A binder for this site on a sodium:proton antiporter from Bacteroidales faces a mixed chemical surface. Leucine and valine side chains lie among acidic and basic residues, a histidine and exposed backbone groups, spread over helices, strands and loops. The problem is to cover nonpolar surface without depriving the neighbouring polar groups of partners.

Target sequence: MIKIELLENIDRLIKWRAEVIREVFAVDPSDELLRANRKYYERHIPDGSHVAVVATVEEEEVGCGAICLSDELPSPDNPSGHCAYLMNIYVRQQYRSHGIGHAIVRNLVDRARKLGCDKIYLETTSQARPLYKGIGFEELPGILKYVDTQDK

Starting design, an 82-residue minibinder: SDDELSANDFRFAVQVAAWRLEGRMSKKQRREAMEKLAARASRLEKNGVTVSREEFVESAIEAYGDPGVRPEAEEAVEVALE

The two are predicted to dock like this:
Amino acid sequence: MIKIELLENIDRLIKWRAEVIREVFAVDPSDELLRANRKYYERHIPDGSHVAVVATVEEEEVGCGAICLSDELPSPDNPSGHCAYLMNIYVRQQYRSHGIGHAIVRNLVDRARKLGCDKIYLETTSQARPLYKGIGFEELPGILKYVDTQDK
Amino acid sequence: SDDELSANDFRFAVQVAAWRLEGRMSKKQRREAMEKLAARASRLEKNGVTVSREEFVESAIEAYGDPGVRPEAEEAVEVALE
């Protein structure tokens, strides 16, 4: 019923990204932001460091999701040093509460594991948090964000 | 799902193989091979056809220019079809 497949066409990726920005951030993406996303896809799709999927139900594309792959120093909690940061997870509103978001995230976790990532993480809204915890995500304590309070 | 790869399976096997070769092949070598294999995956998708496990492995050997990648290519197919 739900099909989740890789999407590598950059024009289609930009269309999905723009939709996510409009619907999740509630803003129209600027031309500058779209150009930055295109540059990102042009760099990271061909070398496999970005994995994007679309979810389809009865031949209609209804959602998307992605993995940003990166490396960090290997550690006991990430022995490979391979990281999978899940992003751009989105289901069109009329298709929510039908298990599609869950299917997308499970598919991405499965792909990340098959790619050898020991660290799989994401940022979530308070409303999506139960979905991710139900799949097996937990809080990742000890992460801080630097905020620049100085004048430019 | 059986012994044949769709274009989507092929694309993922390409990614898995490249990942397995990280310690042996440079980032440039892996990117160049992945670009060649992505072009093949696009042709499979356009034509609506599948390929065998061996056809993937032969494609990977050709793209990397090295028969020594066969074990990683074979494992990549296995992982992608899981």

Every structure and every effect on binding described here is computed, and none is measured. Each variant makes one substitution in the incumbent, the best design up to that point, and is compared with it.

With p.Met34Asp, in binder helix 2, predicted binding goes down sharply. The methionine rests against Asp47 and Gly48 in a target loop, whereas the aspartate variant has no reliable bound arrangement. A likely reason is that a flexible nonpolar contact gives way to a negative charge beside an acidic target residue. Met34 stays.

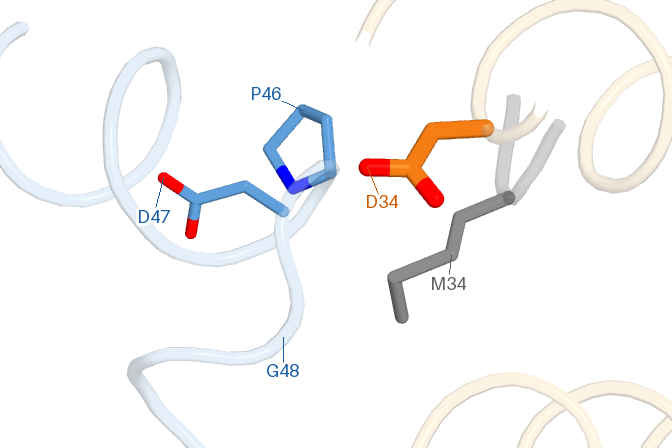
Binder substitution p.Met34Asp, with the old side chain in gray, the new one in orange and target Pro46, Asp47 and Gly48 in blue. Each close-up shows one of several predicted models, with close polar atoms joined by dashes; the discussion ignores those that don't recur across predictions.

Per the model, p.Glu82Val, in the binder's terminal loop, probably impairs recognition of the target severely. The glutamate only grazes target Lys114, yet with valine the complex cannot be placed with confidence. Lost charge attraction may contribute, but so slight a contact does not explain so large an effect. Glu82 is retained.

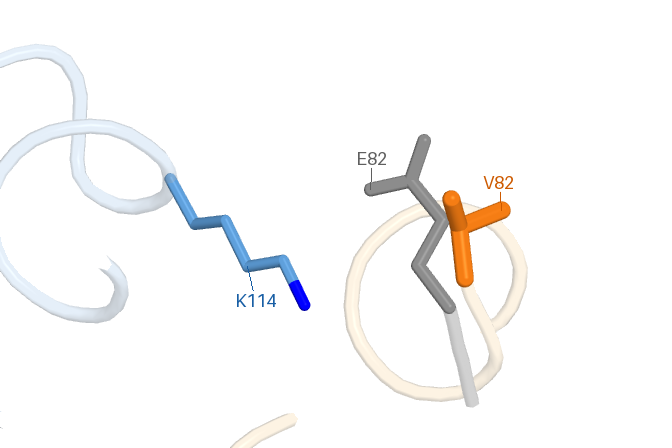
Binder substitution p.Glu82Val, shown with target Lys114.

Applied to helix 1 of this binder, p.Val16Thr is predicted to be highly detrimental to binding the target. Valine lightly touches target Lys114 and Leu115, and the threonine variant yields no trustworthy complex. The two side chains are similar in shape, so the added hydroxyl may be unwelcome here, although the sparse contacts leave the cause open. The incumbent stands.

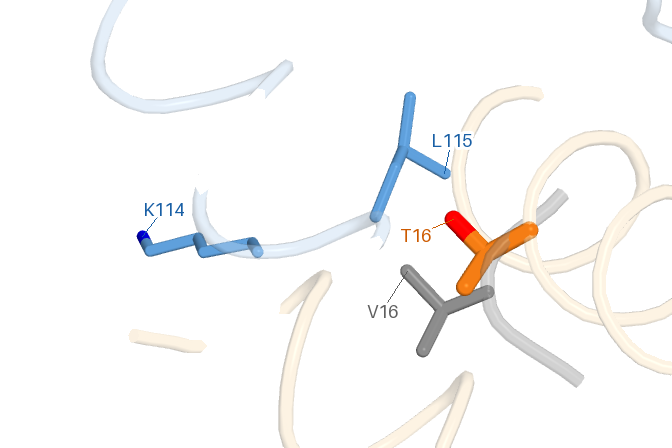
Binder substitution p.Val16Thr, shown with target Lys114 and Leu115.

For p.Trp19Leu, also in helix 1, computed binding falls steeply. Tryptophan lies against target Leu69, His82 and Leu115 and donates a hydrogen bond to the Leu115 backbone. The leucine variant has no dependable docking and is dropped. Nonpolar character alone does not appear to satisfy this position.

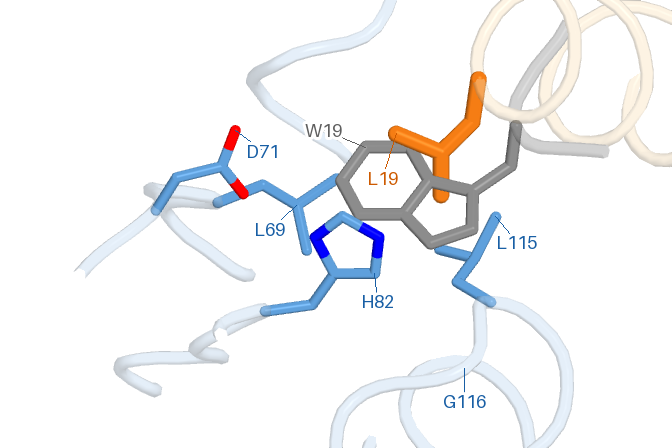
Binder substitution p.Trp19Leu, shown with target Leu69, Asp71, His82, Leu115 and Gly116.

The model suggests that p.Trp19Asn probably leaves recognition of the target intact. Asparagine gives up target Leu69 and His82 but still touches Leu115 and hydrogen bonds to its backbone. A small amide thus seems able to stand in for the large ring. With no clear gain, the starting design remains the incumbent.

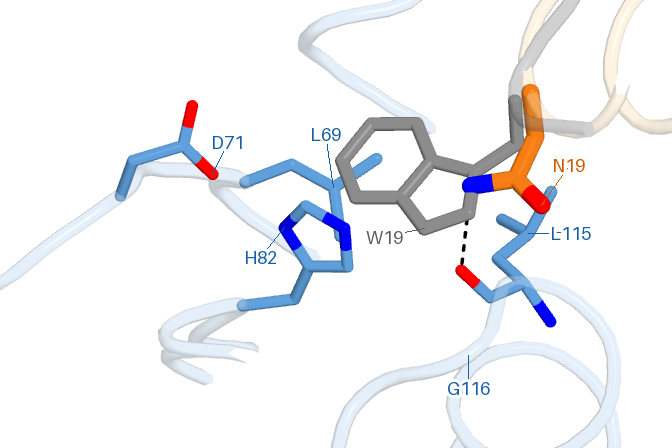
Binder substitution p.Trp19Asn, shown with target Leu69, Asp71, His82, Leu115 and Gly116.

At the same position, p.Trp19Ala is predicted to be beneficial for binding. Alanine loses the tryptophan's hydrogen bond and broad packing and only brushes target Leu115, while binder Asn8 stops packing against target Leu6. These losses do not explain a gain. Alanine favors helices and may let this one seat more easily, whereas leucine may bring awkward bulk without a compensating hydrogen bond. The Ala19 variant becomes the incumbent.

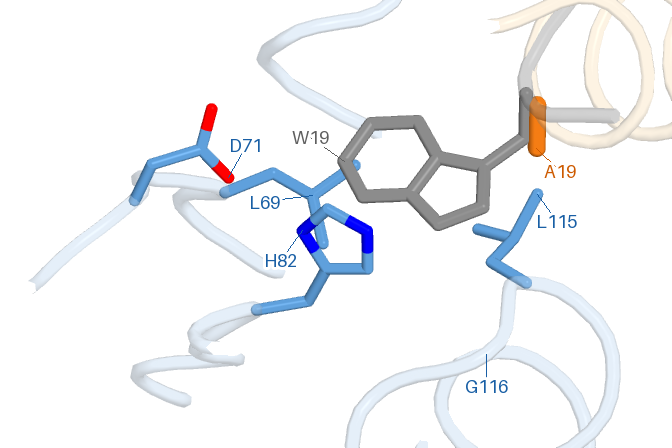
Binder substitution p.Trp19Ala, shown with target Leu69, Asp71, His82, Leu115 and Gly116.

With p.Phe12His, in helix 1, modelled binding drops a long way. The phenyl ring sits against target Arg111, Lys114 and Leu115, a helical patch where even the charged residues offer long hydrocarbon stems. Histidine is smaller and more polar, which may suit that surface poorly, and no convincing complex emerges. Phe12 is kept.

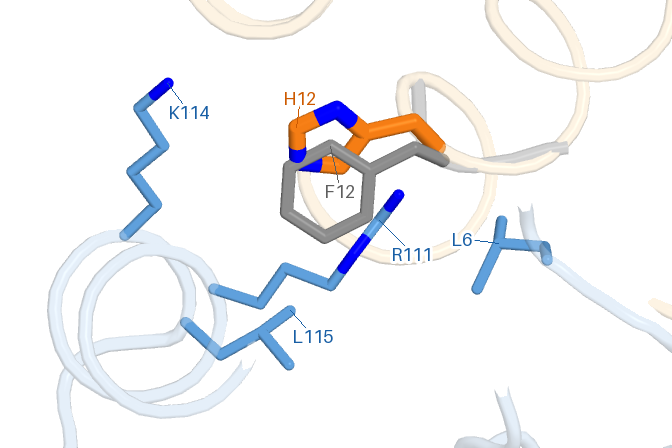
The p.Phe12His variant laid onto the incumbent's pose, with target Leu6, Arg111, Lys114 and Leu115.

Per the model, p.Glu22Arg, in helix 1, probably enhances recognition of the target. Glutamate hydrogen bonds to target His82 but holds a negative charge near target Asp71. Arginine keeps a hydrogen bond to His82, also packs against it, and bonds to the backbone of target Leu115. Relief of repulsion and the added contacts may both help. Arg22 joins Ala19 in the incumbent.

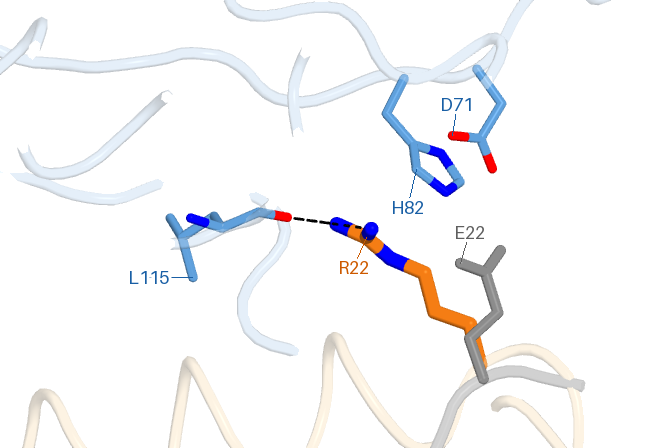
Binder substitution p.Glu22Arg, shown with target Asp71, His82 and Leu115.

Applied to this binder, p.Glu82Asp is predicted to be neutral for binding the target. In the current incumbent the terminal glutamate leans on target Lys114, while aspartate hydrogen bonds to that lysine through its own backbone. Together with the valine result, this suggests that charge matters more here than length. The substitution is not adopted.

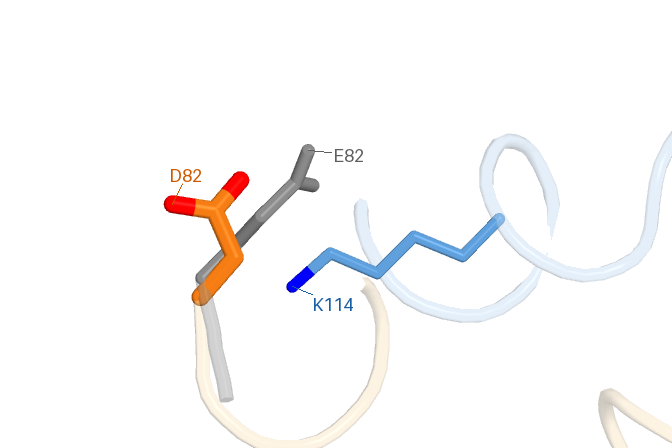
Binder substitution p.Glu82Asp, shown with target Lys114.

For p.Gln15Leu, in helix 1, predicted binding goes up. Glutamine skims target Leu6, Glu8, Val51 and Leu115, whereas leucine settles onto the strand residues Leu6 and Val51. The gain plausibly comes from covering these nonpolar side chains with a matching one. Leu15 is carried forward with Ala19 and Arg22.

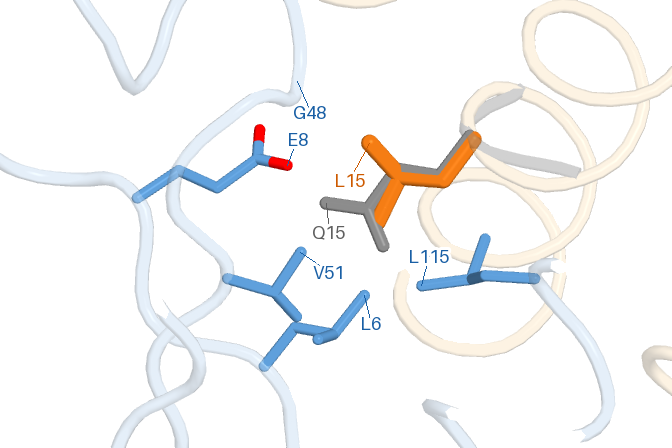
Binder substitution p.Gln15Leu, shown with target Leu6, Glu8, Gly48, Val51 and Leu115.

In the calculation, p.Arg31Lys, in helix 2, probably leaves recognition much as it is. Arginine contacts target Asp47 and hydrogen bonds to the backbone of target Arg43. Lysine keeps only the Asp47 contact, and binder Asn8 regains its packing against target Leu6. Either long, positive side chain seems acceptable beside this acidic loop, and the incumbent keeps Arg31.

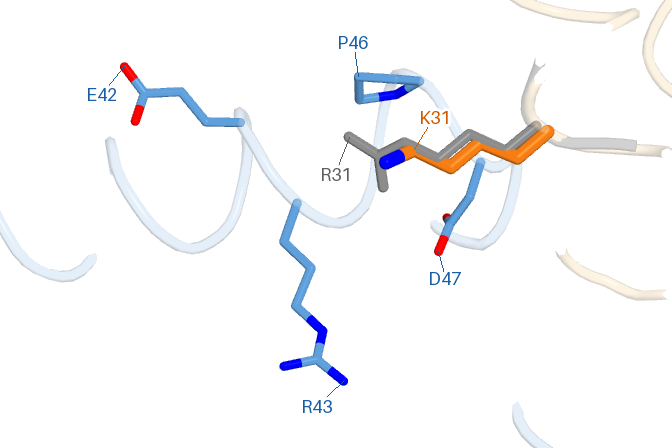
Binder substitution p.Arg31Lys, shown with target Glu42, Arg43, Pro46 and Asp47.

The substitution p.Phe12Ile is predicted to be strongly detrimental to binding. Phenylalanine now reaches target Leu6 as well as Arg111, Lys114 and Leu115, and with isoleucine the binder's placement becomes uncertain. Although hydrophobic, a shorter side chain branched next to the backbone probably cannot span the patch as a flat ring does. The variant is set aside.

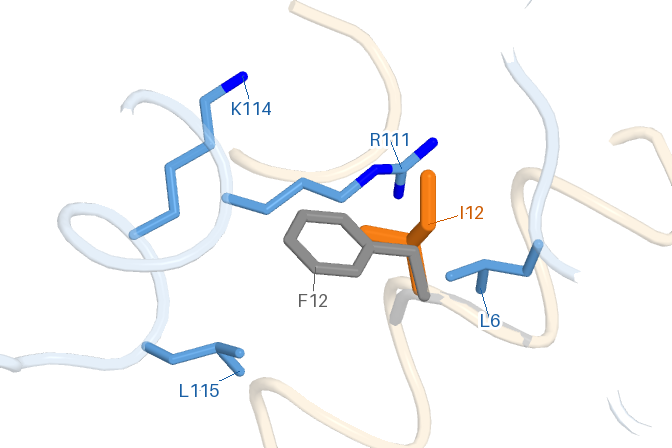
The p.Phe12Ile variant laid onto the incumbent's pose, with target Leu6, Arg111, Lys114 and Leu115.

With p.Asn8Glu, in helix 1, computed binding stays about level. Both residues touch target Glu5 and hydrogen bond to the backbone of target Leu6. Glutamate adds packing against Leu6 and a salt bridge to target Arg111, but brings like charge close to Glu5. Elsewhere, binder Arg31 gains a hydrogen bond to the backbone of target Glu42, and binder Arg11 loses its packing against target Glu8. Gains and costs appear to cancel, and Asn8 stays.

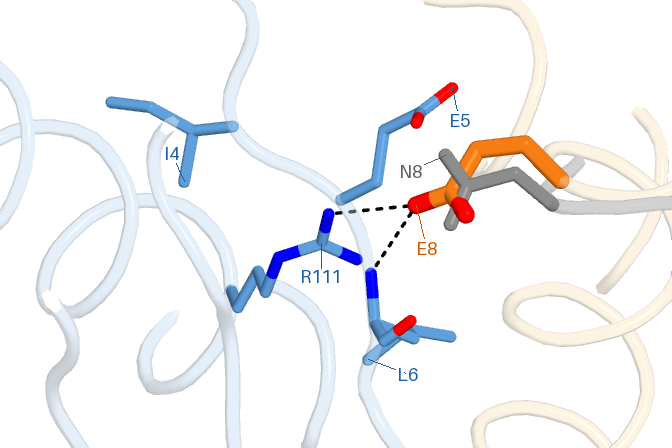
Binder substitution p.Asn8Glu, shown with target Ile4, Glu5, Leu6 and Arg111.

Per the model, p.Met34Phe probably impairs recognition of the target. Methionine in the incumbent contacts target Asp47, and phenylalanine extends this to Pro46 and Gly48. The wider contact does not account for the decline, though a rigid ring may adapt to the loop less well than a flexible chain. Met34 is retained.

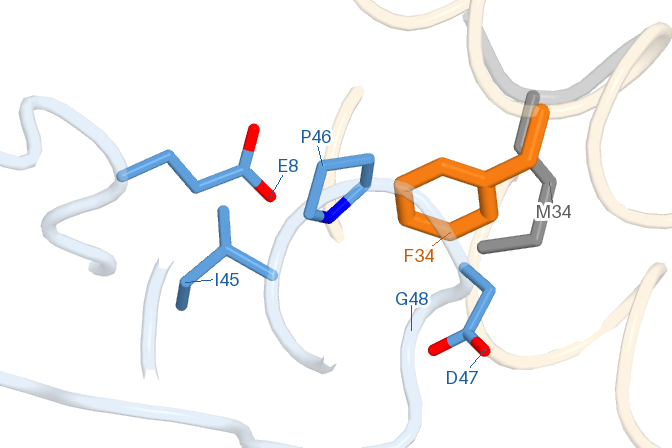
Binder substitution p.Met34Phe, shown with target Glu8, Ile45, Pro46, Asp47 and Gly48.

Applied to the incumbent, p.Phe12Val is expected to be very harmful to binding. In place of the ring's contacts with target Leu6, Arg111, Lys114 and Leu115, there is no well-defined interface. Valine shares isoleucine's branching and has even less reach, so it probably suffers for similar reasons. The incumbent is unchanged.

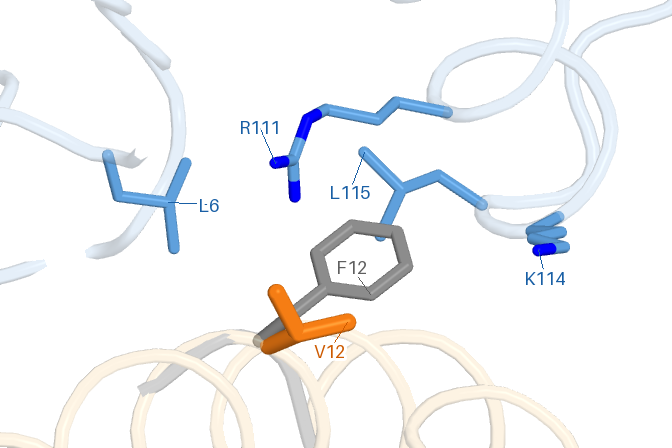
The p.Phe12Val variant laid onto the incumbent's pose, with target Leu6, Arg111, Lys114 and Leu115.

For p.Leu15Phe, predicted binding goes down. The ring keeps leucine's contacts with target Leu6 and Val51 and adds target Gly48, which binder Met34 also touches again. No lost contact explains the result, but the aromatic group may be too bulky for a comfortable fit. Leu15 stays.

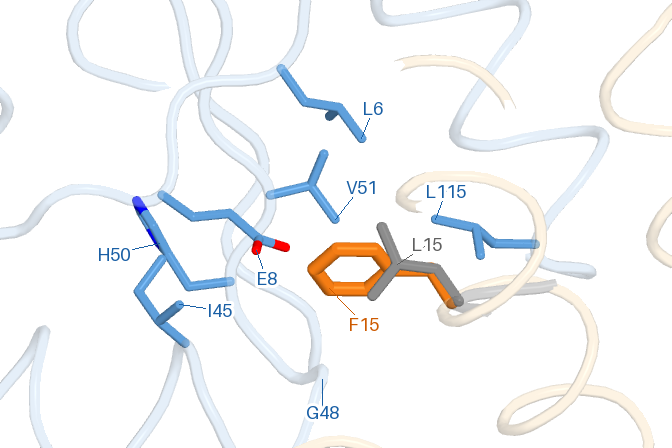
Binder substitution p.Leu15Phe, shown with target Leu6, Glu8, Ile45, Gly48, His50, Val51 and Leu115.

According to the model, p.Phe12Ser probably weakens recognition of the target. Serine trades the ring's packing against target Leu6, Arg111, Lys114 and Leu115 for a hydrogen bond to Arg111. That bond may partly compensate, since the setback is milder than with histidine, isoleucine or valine. Size and hydrophobicity alone therefore do not order these replacements. Phe12 remains.

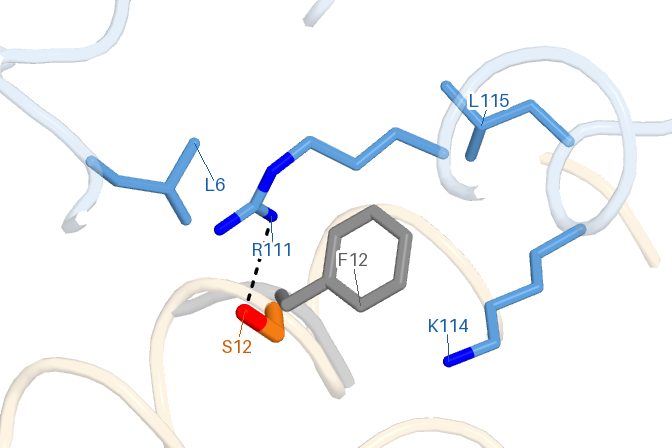
Binder substitution p.Phe12Ser, shown with target Leu6, Arg111, Lys114 and Leu115.

Placed in helix 1, p.Arg20Pro is predicted to be detrimental to binding. Arginine hydrogen bonds to the backbone of target Lys114, while proline makes no lasting target contact. Binder Ala19 also loses its packing against target Leu115, and binder Arg22 its bond to that residue's backbone, although binder Arg31 gains a bond to the backbone of target Glu42. Proline lacks a backbone NH and probably distorts the helix, which would explain why its neighbours suffer. It is not adopted.

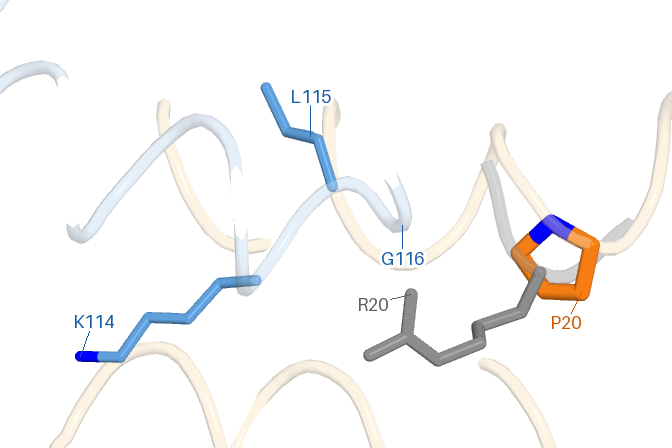
Binder substitution p.Arg20Pro, shown with target Lys114, Leu115 and Gly116.

The best design overall combines p.Gln15Leu, p.Trp19Ala and p.Glu22Arg. Its predicted binding is far better than that of the starting design, and its interface is modelled with confidence.

Final sequence: SDDELSANDFRFAVLVAAARLRGRMSKKQRREAMEKLAARASRLEKNGVTVSREEFVESAIEAYGDPGVRPEAEEAVEVALE

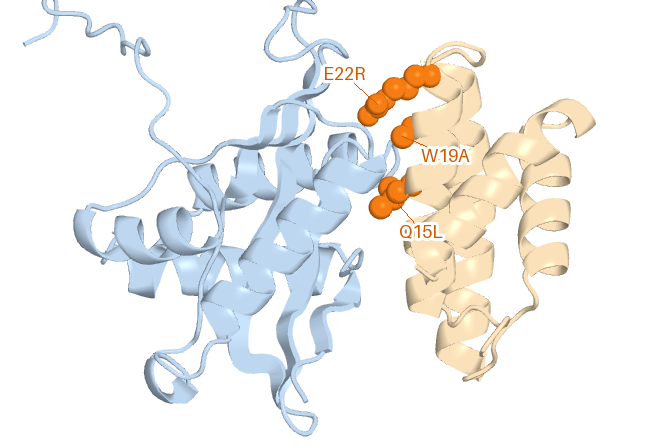
The whole final complex, with the target in pale blue, the binder in pale orange and the side chains that differ from the start as orange spheres.

Against this target, the predictions favor an interface carried mainly by binder helix 1. Its nonpolar centre is Phe12, spanning target Leu6, Arg111, Lys114 and Leu115, together with a medium-sized aliphatic residue, Leu15, on target Leu6 and Val51. Position 19 does best with a small alanine, and position 22 with an arginine that reaches target His82 and the Leu115 backbone. Binder Asn8 and Arg20 supply further hydrogen bonds to the target backbone, and Arg11, never itself varied, pairs with target Glu8. On helix 2, flexible Met34 and a positive residue at 31 suit target Asp47, while Glu35 rests on target Pro46. Binder Val79 touches target Lys114, and an acidic residue is preferred at position 82.

The predictions argue against replacing Phe12, putting an aromatic ring at 15 or 34, and placing acidic residues at 22 or 34, near the target's aspartates. They also disfavor threonine at 16, leucine at 19, proline at 20 and valine at 82. Overall, they favor side chains matched to the site in size and charge over those that simply touch more of it.